# Tuning a nanobody against a Brevibacillus head-to-tail stopper

The starting design was a 119-residue nanobody that sat against its target, the Brevibacillus head-to-tail stopper, using all three CDR loops and part of its framework. Nothing was measured in an assay: all structures and effects on binding were model predictions.

Target sequence (possibly one domain of the protein): MPLVPMNNKITVYPALLDDEGNPKTDEWDRPVYGGPFSLRCRIQEKTKLVRAQTNQGGVHGVTSQEVVSSAQVLCDRLAPIGDQDRIEFTDELGRVHQYSPLAIEIKRNIGGKPILTEVAL

Starting nanobody: QWQLVESGGGLVQAGGSLRLSCTASGFTVSDVLMGWYRQTAGNEREWVAFIFYDGLELYADSVKGRFTISRDNAKNTVYLQMNSLKPEDTAVYYCAALTYENDKLQRYWGQGTPVTVSS

The two are predicted to dock like this:
Amino acid sequence: MPLVPMNNKITVYPALLDDEGNPKTDEWDRPVYGGPFSLRCRIQEKTKLVRAQTNQGGVHGVTSQEVVSSAQVLCDRLAPIGDQDRIEFTDELGRVHQYSPLAIEIKRNIGGKPILTEVAL
Amino acid sequence: QWQLVESGGGLVQAGGSLRLSCTASGFTVSDVLMGWYRQTAGNEREWVAFIFYDGLELYADSVKGRFTISRDNAKNTVYLQMNSLKPEDTAVYYCAALTYENDKLQRYWGQGTPVTVSS
């Protein structure tokens, strides 16, 4: 049984990854995605500021930056969503929203089985 | 070493049926998310079906009602029963195992089994 009602749907464009886990790129150095799939989910609009370190700082150090998480996506079980994937959903007004996951957390039961996937967008 | 070996592909007439098998070694198929993908010439792999650890099945809209994913835990094998085949089902079919390791989603692939559906 799902832990929460799953009244929403997202489309996931899975990133294709190399052997080191980095996104594969095409000849124009753009990420390459596999065929999309849809997952039932619950989308909760939740705006909060999250402080994150960036990789843009170069040799002189790491830059800290506040990042806005605008939504949380809840999927039953282990949803096959990677942190380099692209996520889309269409709201009730027909507007398409595109996200990259900021964080992914797997909730497990006592037996270690994955029962919920939480994605901060 | 995690390995996936697909079999059962071949040439079949439109309207026919074919059953693909995927036998795993190095892990237990009921412990991970198992699935089938397919790839046509000039395109990226597209998802076909998933079977979750608890047996829940999920299908792409294009195959719902025609394809059935199943699992035989005693043989450590996942199947794709493909009925009412159409020429547009022609593709190389890949078995996949998906798990979450070191806070990352990991995907393991077989080598693929080609399916050709002739009119």

Numbering runs sequentially along each chain and follows no antibody scheme. The binder's Leu33, Phe50, Leu98 and Leu105 gathered around target Pro80, while binder Tyr100 lay on target Ile104 and Ile106. In CDR2, Phe52, Asp54 and Leu56 met target Arg77, and framework Trp47 rested on target Phe37. The binder's Asp31, Asp54, Lys104 and Arg107 formed salt bridges with the target's Lys113, Arg77, Asp83 and Asp85, respectively.

Each mutant was made from, and compared with, the best design so far, called the parent.

## Y53H and D54Y

The CDR2 pair Y53H and D54Y was predicted to be strongly deleterious. In the parent, Tyr53 lay against target Lys113 and Pro114, and Asp54 paired with target Arg77. The substitutions shrank one ring and exchanged the neighbouring charge for bulk. The mutant could not be placed reliably on the target, and either change may have been responsible.

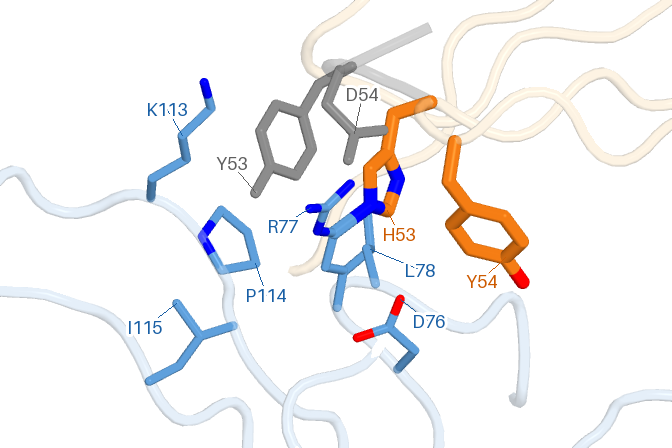
Y53H and D54Y near target Arg77, Lys113 and Pro114, with old side chains in gray, new ones in orange and target residues in blue. Only one of the repeated predictions is pictured each time, with dashes for its possible hydrogen bonds; the description keeps to bonds found in a majority of the models.

## L58P and R107Q

Combining L58P with R107Q gave a poorer predicted binder. Binder Leu58 had only grazed target Ser38 and Leu39, whereas Arg107 had a salt bridge to target Asp85. No dependable binding arrangement emerged. Glutamine cannot supply that positive charge, and proline may have strained the CDR2 backbone, but the two effects were not separated.

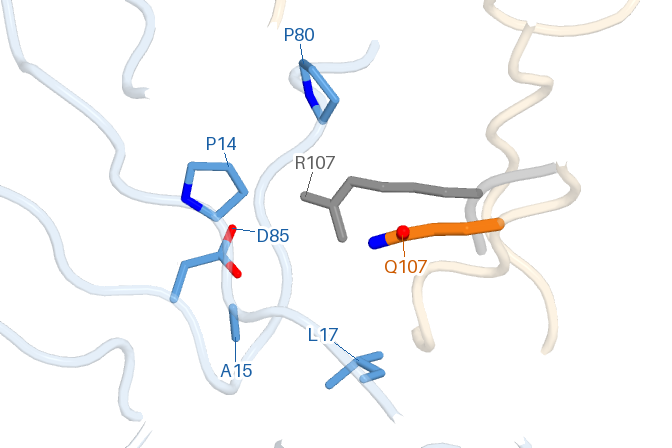
R107Q beside target Leu17, Pro80 and Asp85.

## L105G

The single substitution L105G ranked far lower than the parent. Leu105, in CDR3, had covered the target loop at Pro80, Ile81 and Gly82, and without it the binder's position became uncertain. Glycine has no side chain and frees the backbone, so the cost probably came from lost hydrophobic packing, perhaps with a looser CDR3.

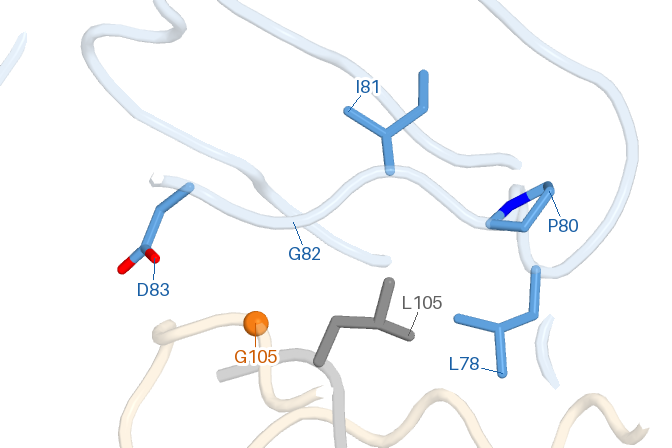
L105G at the target loop containing Pro80, Ile81 and Gly82.

## L56W

L56W was predicted to be neutral. Tryptophan at this CDR2 position leaned on target Arg77 as leucine had, and binder Tyr53 gained a hydrogen bond to the backbone of target Pro114. Neither the larger surface nor the extra bond brought a net advantage, so the parent was retained.

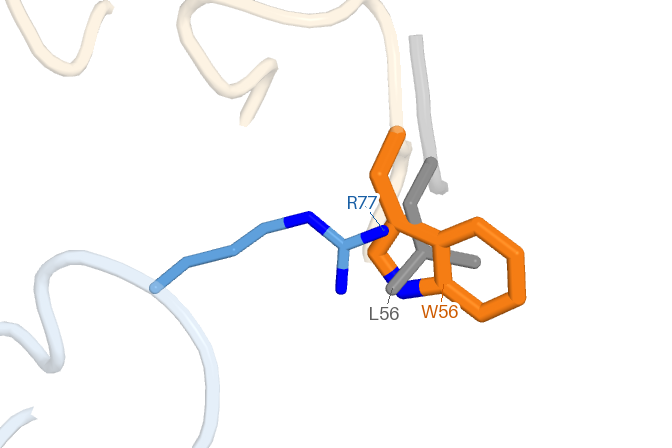
L56W next to target Arg77.

## L105N and R107N

The mutant carrying L105N and R107N was a much poorer predicted binder. Short, neutral amides replaced both the leucine on the target's Pro80 loop and the arginine paired with target Asp85, and no trustworthy complex was obtained. Asparagine seemed ill suited to either job, although each substitution's share of the loss was unknown.

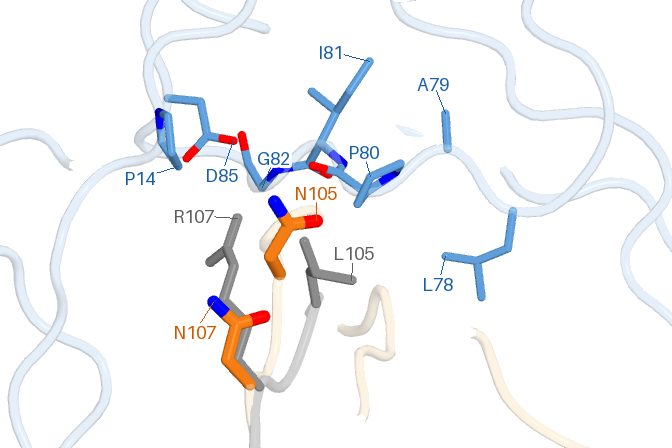
L105N and R107N laid onto the parent's pose, near target Pro80, Ile81, Gly82 and Asp85.

## G55D and Q106R

Together, G55D and Q106R ranked about level with the parent and were not kept. Neither binder position, one in CDR2 and one in CDR3, touched the target consistently before or after. The new charges probably faced solvent, where they would have little influence.

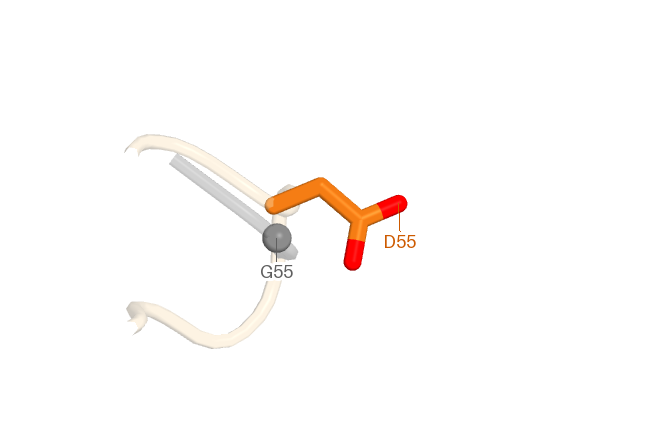
G55D, with no target residue close enough to be drawn.

## L105Q

L105Q was predicted to be deleterious. It put a polar amide where binder Leu105 had met target Pro80, Ile81 and Gly82, leaving the complex poorly defined. The penalty was smaller than with glycine, possibly because glutamine retained some of leucine's bulk, but both results suggested a preference for a hydrophobic side chain.

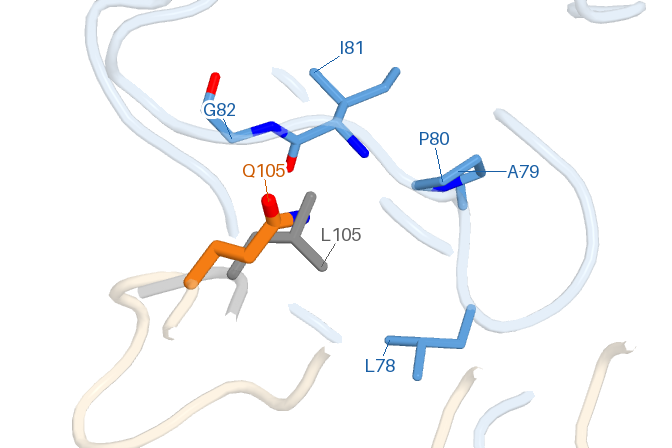
L105Q facing target Pro80, Ile81 and Gly82.

## L56Y and D103N

L56Y with D103N ranked higher, and this mutant became the parent. Binder Tyr56 kept leucine's contact with target Arg77. In CDR3, Asn103 brushed target Ile104, whereas aspartate had made no lasting contact. An aromatic ring can sit well against arginine, and a neutral amide may be easier to bring near a hydrophobic strand than a charge. The gain could not be assigned to either substitution alone.

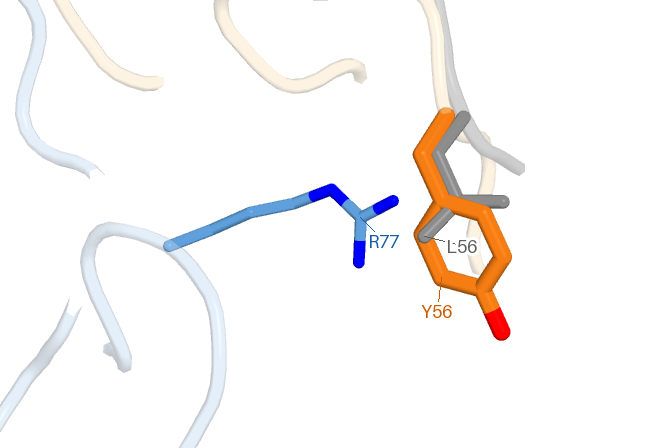
L56Y alongside target Arg77.

## D54Q

D54Q was predicted to be beneficial and was carried forward. Binder Gln54 still lay against target Arg77, but the salt bridge was gone. Nearby, the binder's Phe52 and Tyr56 also came off that arginine, and its Tyr53 left target Pro114.

Meanwhile, the framework gained contacts: Tyr37 settled on target Leu17, Gln39 hydrogen-bonded to target Asp19, and Glu44 reached target Lys24. Releasing the charge pair may have let the nanobody shift into a better overall fit, which shows why a substitution should be judged across the whole interface.

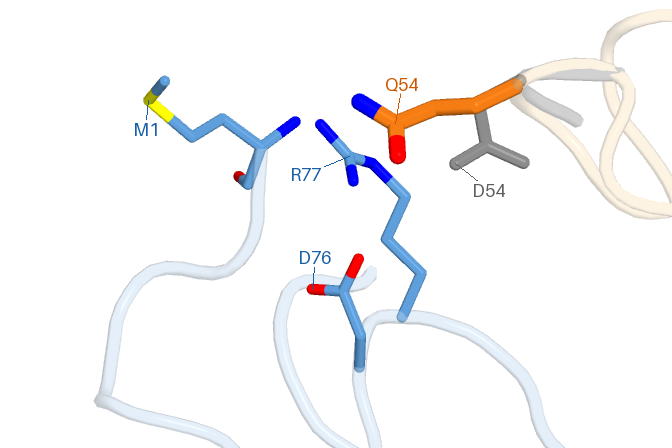
D54Q near target Asp76 and Arg77, with the previous binder laid onto the new pose.

## R107M

With R107M, the design ranked far lower. In the current parent, Arg107 of CDR3 rested on target Leu17. Methionine might seem a reasonable partner for leucine, yet the mutant had no reliable placement, and the packing contact alone did not explain this. Arginine's charge or hydrogen bonding may have mattered, consistent with the earlier double mutants that removed it.

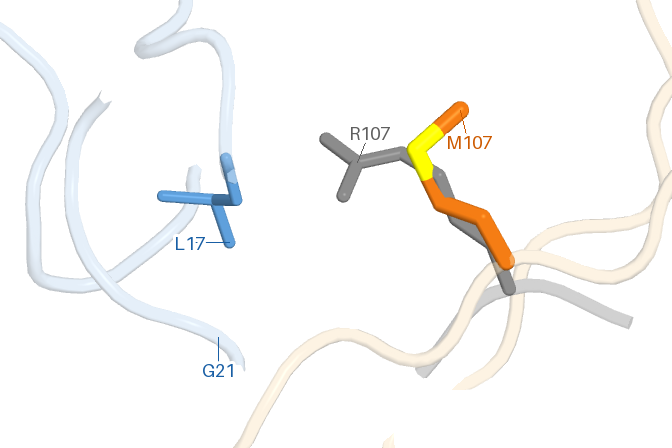
R107M with target Leu17 and Gly21.

## Y100W

Y100W produced a much poorer predicted binder. The parent's Tyr100 fitted among target Leu78, Ile104 and Ile106 and hydrogen-bonded to the target backbone at Ala79 and Ile81. Tryptophan's contacts could not be established with confidence. Being larger and lacking the hydroxyl, it probably could not satisfy a site that combined hydrophobic walls with polar backbone groups.

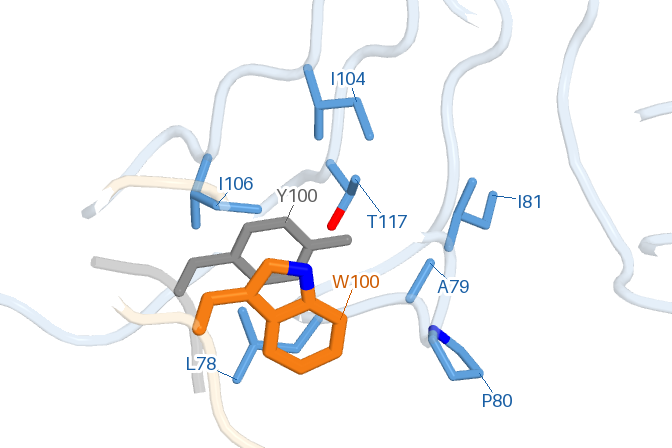
Y100W among target Leu78, Ala79, Ile81, Ile104 and Ile106.

## F52L

The F52L mutant was a better predicted binder and took over as parent. Phe52 of CDR2 had pressed against target Leu39 and Pro80, while leucine only skimmed the former. Binder Leu33, however, gained contacts with target Leu78 and Ala79. Trimming the ring plausibly let the target loop nestle closer to CDR1.

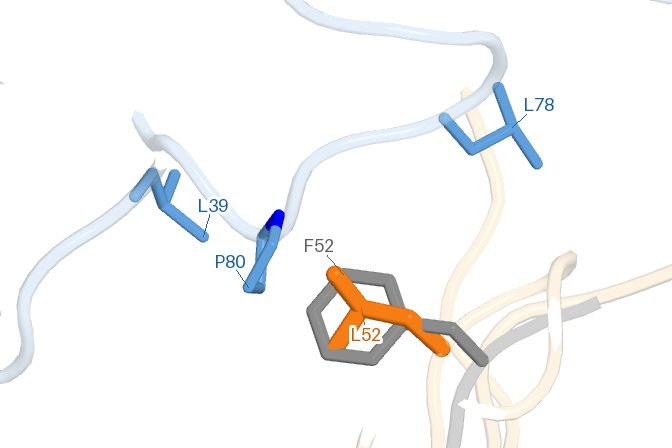
F52L near target Leu39, Leu78 and Pro80.

## L52A and L105T

Pairing L52A with L105T was predicted to be highly deleterious. Binder Leu52 had lightly touched target Leu39, and binder Leu105 had sat on target Gly82. With both shortened, no convincing complex formed. A cost from the small, polar threonine would fit the other results at position 105, but the alanine may also have contributed.

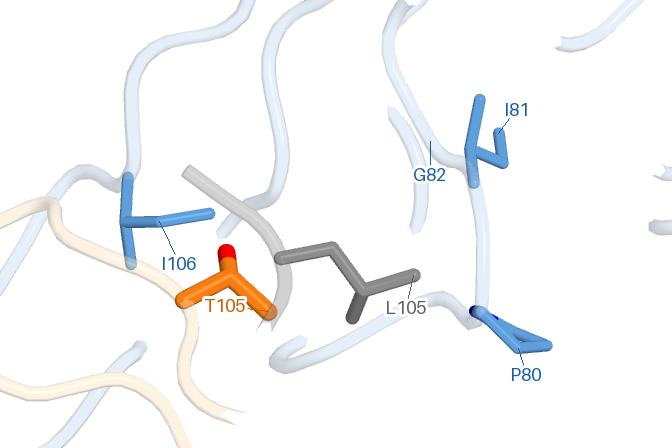
L105T laid onto the parent's pose, beside target Pro80, Ile81, Gly82 and Ile106.

## L33Y and R107Q

L33Y plus R107Q ranked far below the parent. Leu33 of CDR1 had fitted against target Leu78, Ala79 and Pro80, and binder Arg107 against target Leu17. The mutant's orientation was uncertain. Tyrosine may have crowded the target loop, but replacing Arg107 alone had already been costly, so the loss could not be pinned on position 33.

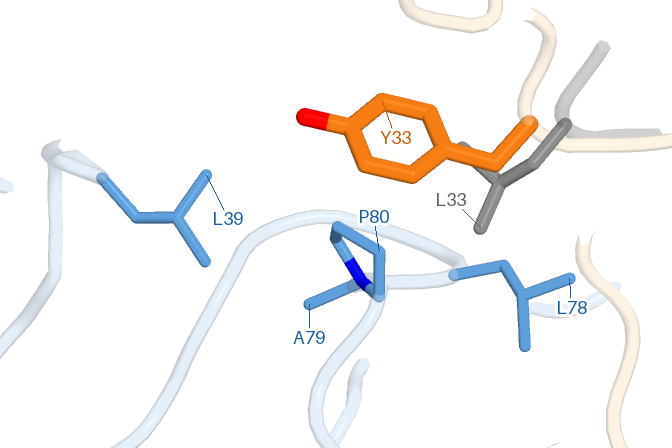
L33Y at target Leu78, Ala79 and Pro80.

## L33I and Q54D

The combination of L33I and Q54D was predicted to be neutral, leaving the parent unchanged. Binder Ile33 preserved the packing against target Leu78, Ala79 and Pro80, and framework Trp47 gained a contact with target Pro14. Binder Gln54 had only glanced off target Asp76 and Arg77; the restored aspartate sat close to the like charge of that Asp76. Better packing may have offset some repulsion, or both effects may have been small.

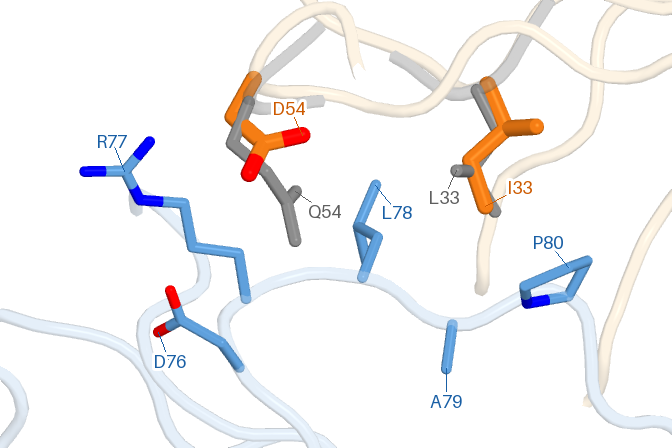
L33I and Q54D along the target stretch from Asp76 to Pro80.

## N103I and K104N

The CDR3 mutant N103I with K104N ranked lower. Binder Asn103 had lain on target Ile104 and Glu105 and hydrogen-bonded to the backbone of target Ile106; isoleucine contacted target Gln53 instead. Binder Lys104 had made a hydrogen bond to target Gln53 and a salt bridge to target Asp83, whereas asparagine scarcely reached the aspartate.

Binder Tyr100 also lost its backbone hydrogen bond to target Arg108. These polar losses probably outweighed the new packing, including that of binder Gln54 on target Arg77.

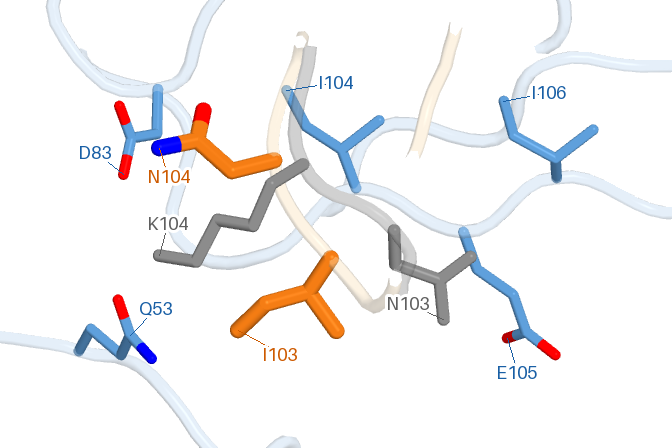
N103I and K104N with target Gln53, Asp83, Ile104, Glu105 and Ile106.

## The design with F52L, D54Q, L56Y and D103N

The best design of the series carried F52L, D54Q, L56Y and D103N. It ranked far higher than the start, and its interface was predicted with confidence.

Final nanobody: QWQLVESGGGLVQAGGSLRLSCTASGFTVSDVLMGWYRQTAGNEREWVAFILYQGYELYADSVKGRFTISRDNAKNTVYLQMNSLKPEDTAVYYCAALTYENNKLQRYWGQGTPVTVSS

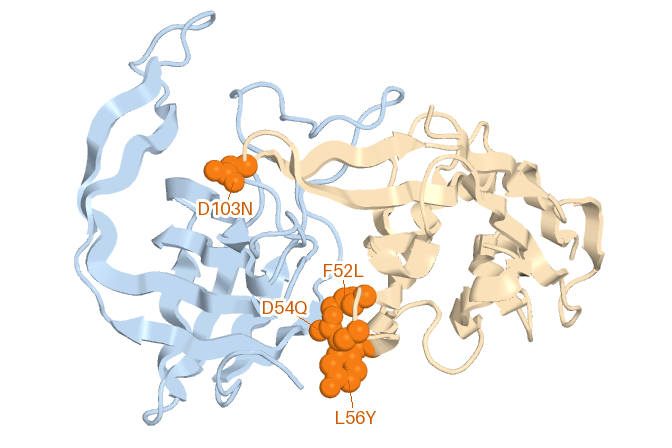
The whole final complex, with the target in pale blue, the binder in pale orange and the side chains of F52L, D54Q, L56Y and D103N as orange spheres.

## What this target wants from a binder

The predictions favored hydrophobic cover for the target loop from Leu78 to Gly82, supplied by the binder's Leu33, Phe50, Leu98 and Leu105. Binder position 100 suited tyrosine, which could both pack and hydrogen-bond to that loop. The binder's Asn103 and Lys104 were favored as a pair, reaching the backbone of target Ile106 and the charge of target Asp83. Arginine was preferred at binder position 107, where it joined framework Tyr37, Arg45 and Trp109 around target Leu17.

In CDR2, the predictions favored leucine over phenylalanine at 52 and, as a single substitution, glutamine over aspartate at 54, while position 56 accepted aromatic rings. They argued against small or polar residues at binder position 105, tryptophan at 100 and replacement of Arg107. Tyrosine at binder positions 33 or 54, alanine at 52, histidine at 53 and proline at 58 also warranted caution, though each was seen only alongside another substitution.